Engineer: The target is a Maf-like protein, possibly just one domain of it: MKIVICGSVNFPEKMKEVRAGLEELGHSVVLPASIDKDNLNSYEDAQRLKTSEDYIDRIKGERTIAHFNEIKEGDAILVVNPEKKGIPNYIGGATFAEMMFAFYCGKPIFLLNPIPDHEELAFFRDEIKGTKPVVINGDLSLVKHARA

The starting minibinder is: GDEEDEEDEEDEEDEEDELEEKSEKVDNALAYIAARIIAILQEYKGKGPEKAKKELKEFEEEMEEYFKENGLNVELVRNLFDLFLN

Predicted complex (target, then binder):
Amino acid sequence: MKIVICGSVNFPEKMKEVRAGLEELGHSVVLPASIDKDNLNSYEDAQRLKTSEDYIDRIKGERTIAHFNEIKEGDAILVVNPEKKGIPNYIGGATFAEMMFAFYCGKPIFLLNPIPDHEELAFFRDEIKGTKPVVINGDLSLVKHARA
Amino acid sequence: GDEEDEEDEEDEEDEEDELEEKSEKVDNALAYIAARIIAILQEYKGKGPEKAKKELKEFEEEMEEYFKENGLNVELVRNLFDLFLN
């Protein structure tokens, strides 16, 4: 399958690790464009990008739309939701929007870690559950077509 | 006490916090837009597209004005609506 990785580009090492695991299983994998185009290898690289002069005005928007197009053309998404800012299984607004778009396009949604349960994300929680993600708990072999 | 100056740390955090707040504002808007588009489309599912198109157009104009007023990239709103509707 062609798998589109979704999540925060703050975690490029984790995304690259997940890509490698999926490729070993025979999948084709797409990362968020910034990972390779901006040579992100660490959290600090991502912070440097996000504080650049042109980021919020142009780059973020272009990279966001490019990734939505990849989701539309892919077979499924895998959300990489590690801990962020002390919140386990973090899903931010942009990733949530990608999950909603994948759901609308009829694409299977896989979730690397459990659905977030933190109070600060409570307003997303019901909508996330409504996209019917398959929680794989790190087991990449579960990324496959499910019977209807 | 060690008054390693809160002022110096606050200045660095304030700059990062300001940029992060603007990026988070975009992300929250993306989430709201996606959820509302889908809610509108589901409300009019099987009832013909014309009323949904009118509500979606009004919502797009509202969000473009919001982005413009907040100094955010209006093209992002336009492109996101195009992706969902086309």

Analyst: All structures and binding outcomes here are computed, and none has been checked by experiment.

Engineer: The first trial is N79E/L83R. Binder N79 rests on target I65, and binder L83 on I65, F68 and F101. Is the pair predicted to weaken binding?

Analyst: Yes, greatly. E79 still meets I65, but R83 leaves I65 and F68, keeping F101 and hydrogen-bonding to target N69. The whole binder shifts. A charged side chain probably suits this hydrophobic patch poorly, though the mutations come together.

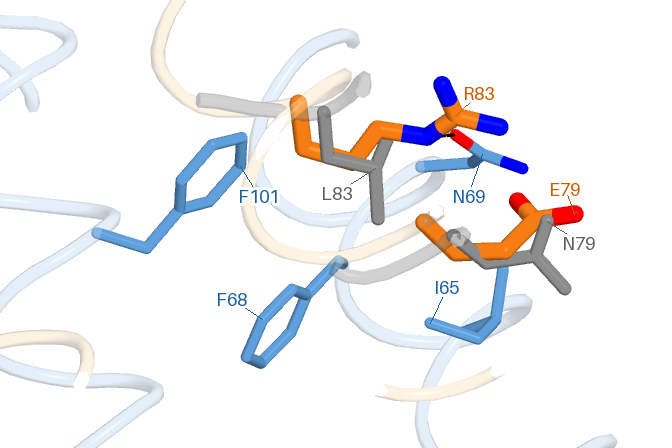
L83R and N79E near target I65, F68, N69 and F101, with old side chains gray, new ones orange and target residues blue. Dashes in these pictures mark polar contacts in a single prediction; a bond that most other predictions lack is treated as absent in the text.

Engineer: Binder L19 touches target T51, and binder L76 lies against G61, T64 and I65. Does L19F/L76E make a better or worse predicted binder?

Analyst: A worse one. F19 keeps T51, but E76 retains only G61. Trading leucine for a carboxylate plausibly costs useful packing.

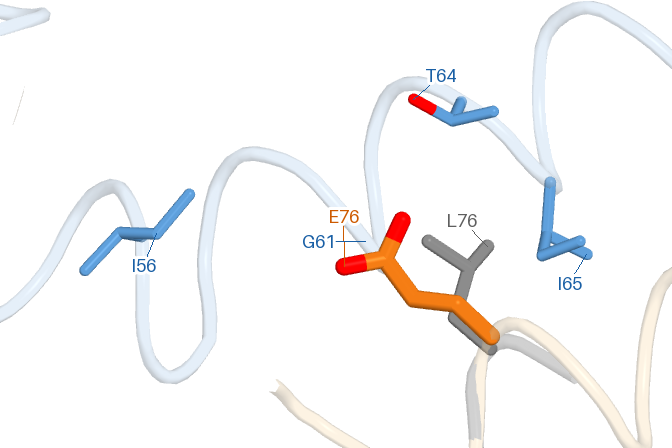
L76E with target I56, G61, T64 and I65.

Engineer: Binder K22 leans on target I56, and binder S23 hydrogen-bonds to K60. Does K22M/S23W strengthen modelled binding?

Analyst: No, it gets weaker. M22 stays on I56, while W23 touches target Y55, I56 and K60 and bonds to the K50 backbone. The hydrogen bond to K60 is gone, and the extra bulk may not make up for it.

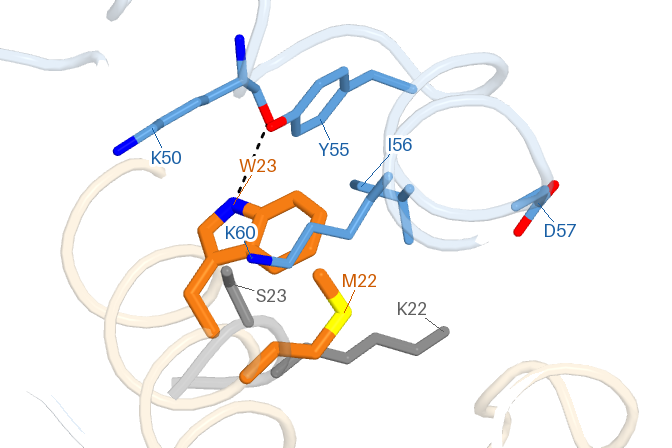
S23W and K22M with target K50, Y55, I56, D57 and K60.

Engineer: S23F/N79L replaces the binder's serine at target K60 and its asparagine on I65. Does it weaken binding in the prediction?

Analyst: Yes, severely, and no reliable bound arrangement emerges. Phenylalanine cannot supply serine's hydrogen bond, but without trustworthy contacts the cause stays open.

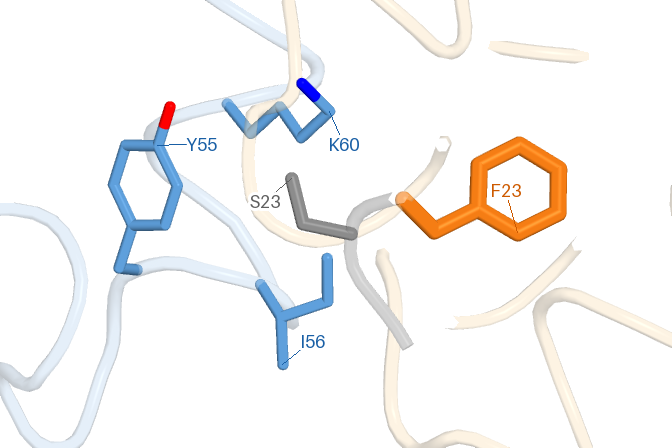
S23F overlaid on the earlier design's pose, with target Y55, I56 and K60.

Engineer: Binder K22 contacts target I56, and binder L80 contacts F68. Is K22Q/L80Y expected to be better or worse?

Analyst: Much worse. Both new residues keep those partners, but the binder loses its E20 salt bridge to target K85, along with L30's contact with A94 and L76's with T64. The larger tyrosine may disturb the fit, though that is uncertain.

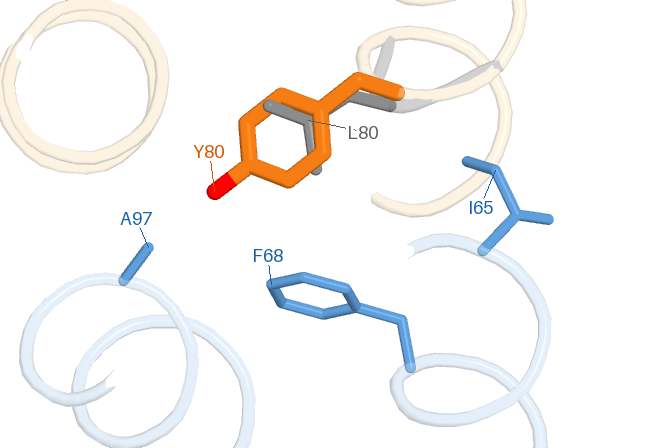
L80Y with target I65, F68 and A97.

Engineer: Binder A31 sits against target G93, F96 and F124, and binder A34 against A97 and M100. Does A31V/A34K strengthen predicted binding?

Analyst: No, it becomes far weaker, and the binder has no dependable placement. Valine may crowd the space beside G93, or lysine may bury a charge among nonpolar residues.

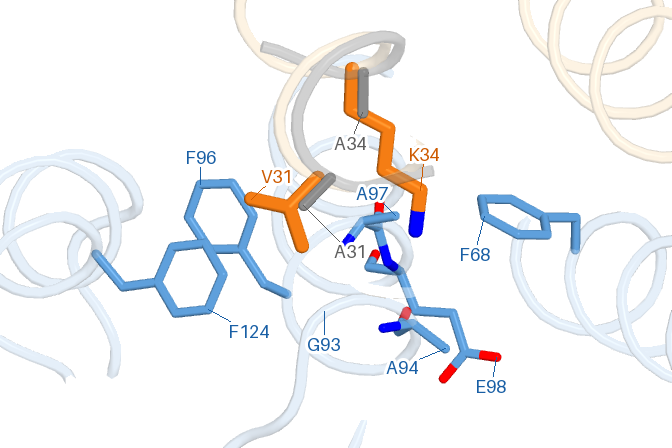
A31V and A34K overlaid on the earlier design's pose, with target F68, G93, A94, F96, A97, E98 and F124.

Engineer: Binder N73, in a loop, hydrogen-bonds to the backbone of target D57, and binder N79 touches I65. Does N73L/N79R weaken computed binding?

Analyst: Yes, it does. R79 stays on I65, but L73 finds no consistent partner, and binder L76 slips off T64. Losing the loop's hydrogen bond may contribute, as may the long arginine.

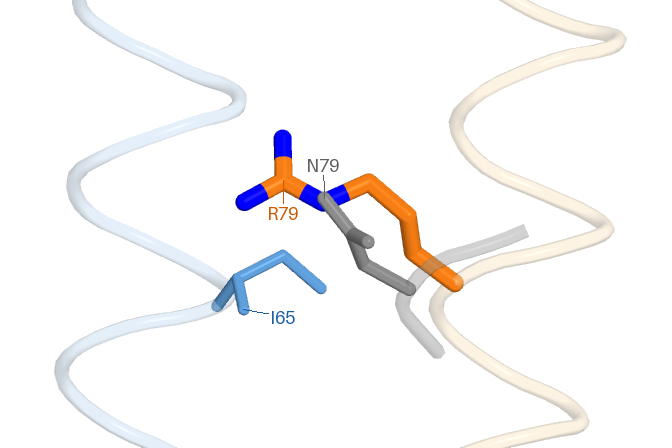
N79R beside target I65.

Engineer: Binder I38 meets target M100 and Y104. With binder N79 still on I65, is I38L/N79E a better or worse predicted binder?

Analyst: Neither; it stays comparable, so the starting design remains the running best. Both new side chains keep the same partners. Since glutamate seems tolerated at 79, L83R is the likelier cause of the first trial's drop.

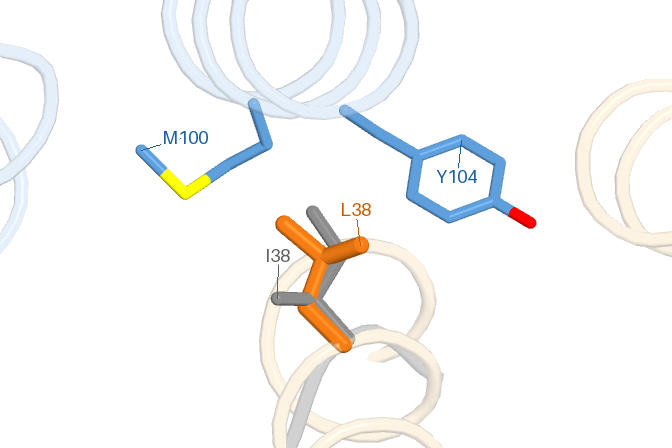
I38L with target M100 and Y104.

Engineer: S23N/I38V changes the binder's hydrogen-bond partner for target K60 and its isoleucine on M100 and Y104. Does it strengthen predicted binding?

Analyst: Yes, and it becomes the running best. N23 keeps the bond to K60 while also nestling against I56 and K60. V38 adds target F103, and binder A35 reaches F96, although binder N73 loses its bond to D57. A slightly longer polar residue and a smaller hydrophobic one may seat the helix better, but I cannot divide the credit.

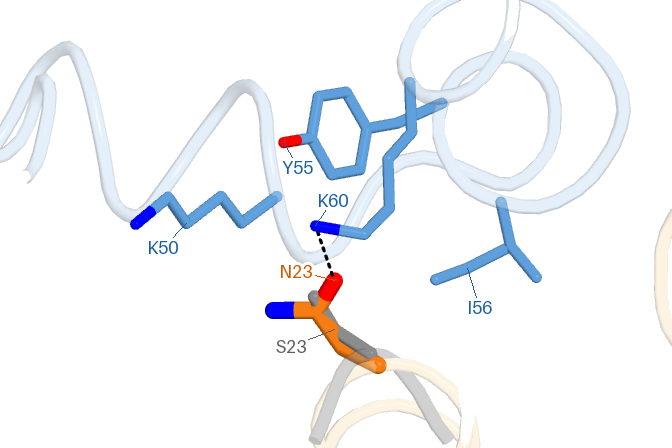
S23N with target K50, Y55, I56 and K60.

Engineer: On that new design, binder A35 touches target F96 and binder L80 touches F68. Is A35K/L80I expected to weaken binding?

Analyst: No, binding looks unaffected, and neither mutation is carried forward. K35 keeps F96 and forms a salt bridge with target E127, while I80 adds I65. These contacts bring no clear gain, perhaps partly because salt bridges must compete with water.

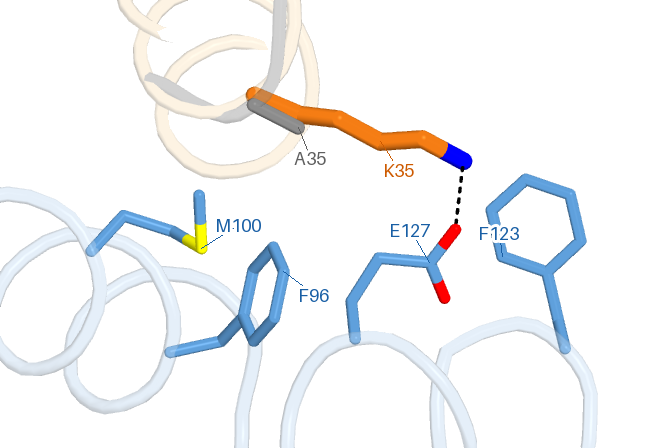
A35K with target F96, M100, F123 and E127.

Engineer: Binder N23 touches target I56 and bonds to K60, while binder Q42 only grazes F103. Is N23F/Q42H better or worse in the model?

Analyst: Far worse. F23 spreads over target K50, Y55, I56 and K60 without the hydrogen bond, and H42 makes no lasting contact. Every aromatic tried at 23 has accompanied a decline, suggesting that a compact polar residue fits better.

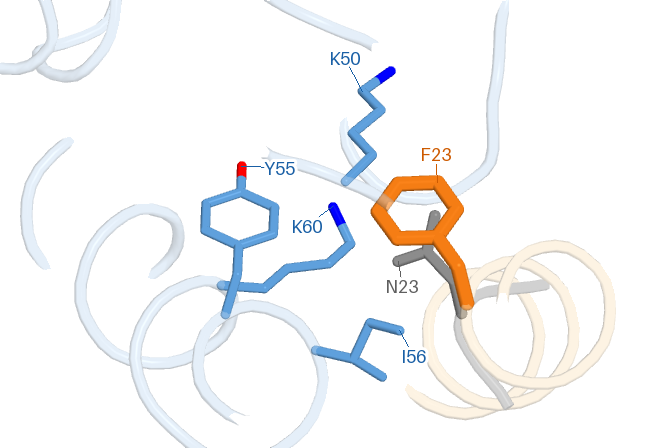
N23F with target K50, Y55, I56 and K60.

Engineer: Binder L19 rests on target T51, and binder D27 touches G93 and forms a salt bridge with K60. Does L19I/D27R strengthen predicted binding?

Analyst: No, it falls sharply, with no credible docked structure. Arginine would put a positive charge beside K60, a likely source of repulsion, though L19I may contribute too.

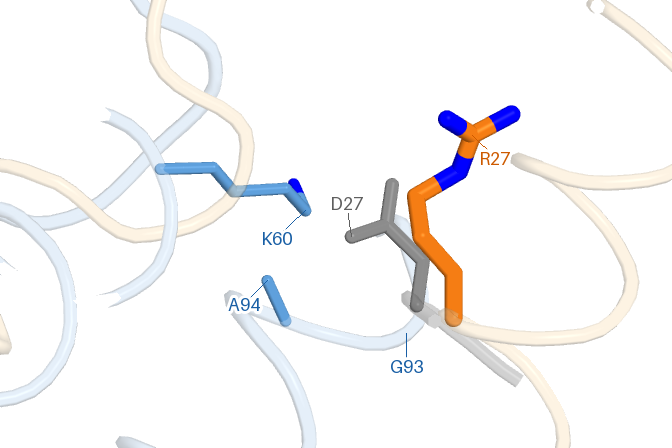
D27R overlaid on the earlier design's pose, with target K60, G93 and A94.

Engineer: L19A/F84I shrinks the binder's leucine on target T51 and its phenylalanine on F101 and Y104. Does it weaken modelled binding?

Analyst: Yes, it does. A19 still reaches T51, but I84 keeps only F101, and binder L83 trades I65 for N69. Isoleucine probably covers this aromatic patch less well than a ring.

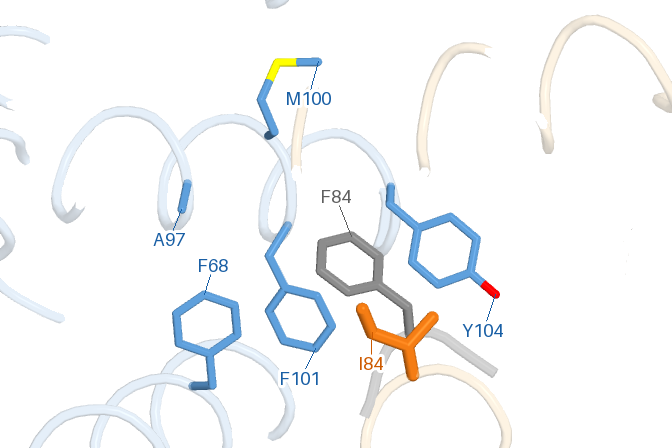
F84I with target F68, A97, M100, F101 and Y104.

Engineer: Binder A34 contacts target A97 and M100, and binder L41 contacts Y104. Does A34L/L41Q give a better or worse predicted binder?

Analyst: Neither; it is about level, and the running best stands. Q41 keeps Y104, and L34 extends to target F68 and F101. Binder A35 loses F96 and L83 loses I65, so gains and losses may cancel. Position 34 apparently has room, making size alone an unlikely explanation for the A31V/A34K result.

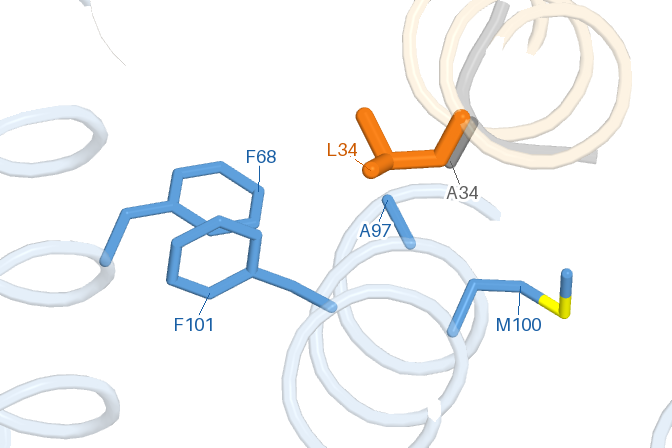
A34L with target F68, A97, M100 and F101.

Engineer: Binder D27 pairs with target K60 beside G93, and binder F84 lies on F101 and Y104. Is D27E/F84M expected to strengthen binding?

Analyst: No, it looks much weaker, and the model cannot place the binder convincingly. Glutamate keeps the charge but may be too long, while methionine gives up the ring. Either could be responsible.

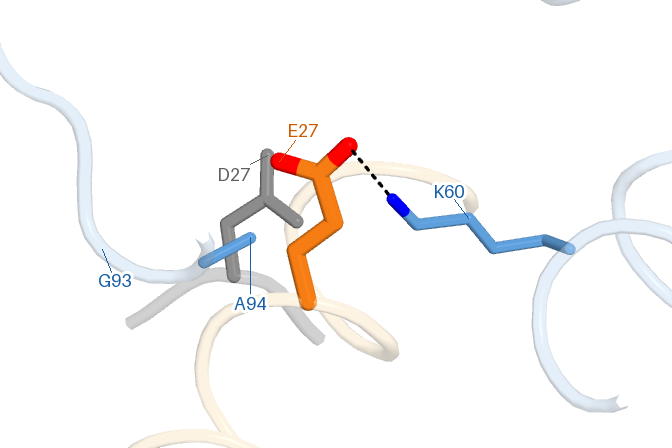
D27E overlaid on the earlier design's pose, with target K60, G93 and A94.

Engineer: Binder E20 forms a salt bridge with target K85, and binder L80 touches F68. Does E20L/L80I weaken predicted binding?

Analyst: No, it strengthens it, giving a new running best. L20 gives up the salt bridge to lie against target K50 and T51, and I80 spans I65 and F68. Their added nonpolar contact plausibly outweighs the losses, which include binder V38's contact with Y104. L80I brought no gain alongside A35K, which hints at a role for E20L without isolating it.

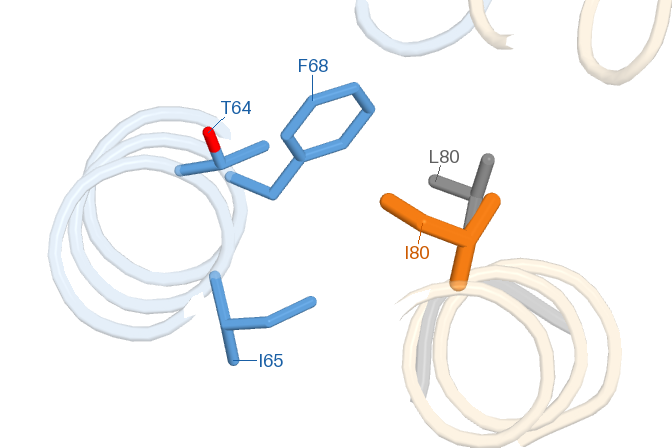
L80I with target T64, I65 and F68.

Engineer: Binder N73 now only brushes target I56, D57 and G61, while binder F84 contacts F68, F101 and Y104. Is N73E/F84G predicted to be better or worse?

Analyst: Worse. E73 touches D57, but G84 hardly reaches Y104, and binder I80 loses both I65 and F68. Removing the ring probably leaves a gap, and glycine may also loosen the end of the helix.

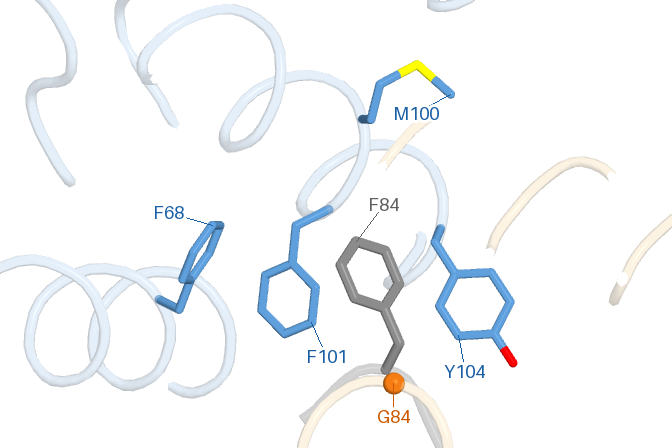
F84G with target F68, M100, F101 and Y104.

Engineer: Which design comes out best overall?

Analyst: The one carrying E20L/S23N/I38V/L80I. It is predicted to bind far better than the start, with a confidently modelled interface. Its sequence is: GDEEDEEDEEDEEDEEDELLEKNEKVDNALAYIAARIVAILQEYKGKGPEKAKKELKEFEEEMEEYFKENGLNVELVRNIFDLFLN

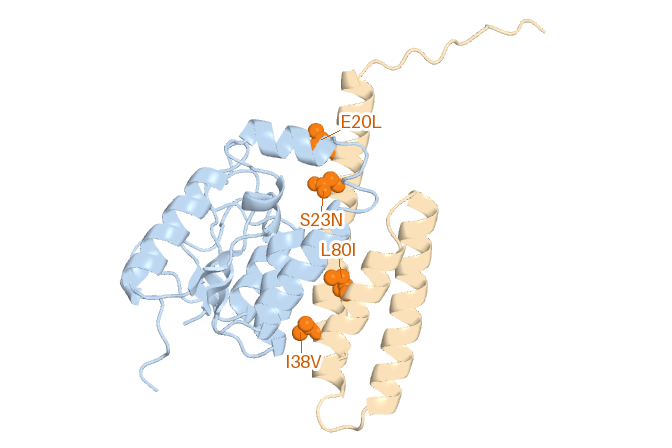
The final complex, with the target pale blue, the binder pale orange and side chains that differ from the start as orange spheres.

Engineer: What does this target want from a binder?

Analyst: The predictions favor broad hydrophobic packing from the binder's first and third helices, plus precise polar contacts with target K60. The mutations came in pairs, so each position's preference is an inference.

Around target K60, they favor a compact hydrogen-bonding residue at binder 23, such as asparagine, and aspartate at 27. Nearby, binder leucines at 19 and 20 cover target T51, with L20 also reaching K50. Farther along, binder A31 fits against target G93, F96 and F124, alanine or leucine suits 34, and an aliphatic residue at 38 covers target M100.

On the third helix, they favor binder L76, I80, L83 and F84 across the target surface formed by I65, F68, F101 and Y104. Binder positions 35, 41 and 79 appear to accept some polar side chains.

The predictions argue against aromatics at binder 23, replacing D27, charges at 34, 76 or 83, tyrosine at 80 and losing the ring at 84, and they suggest caution about enlarging A31.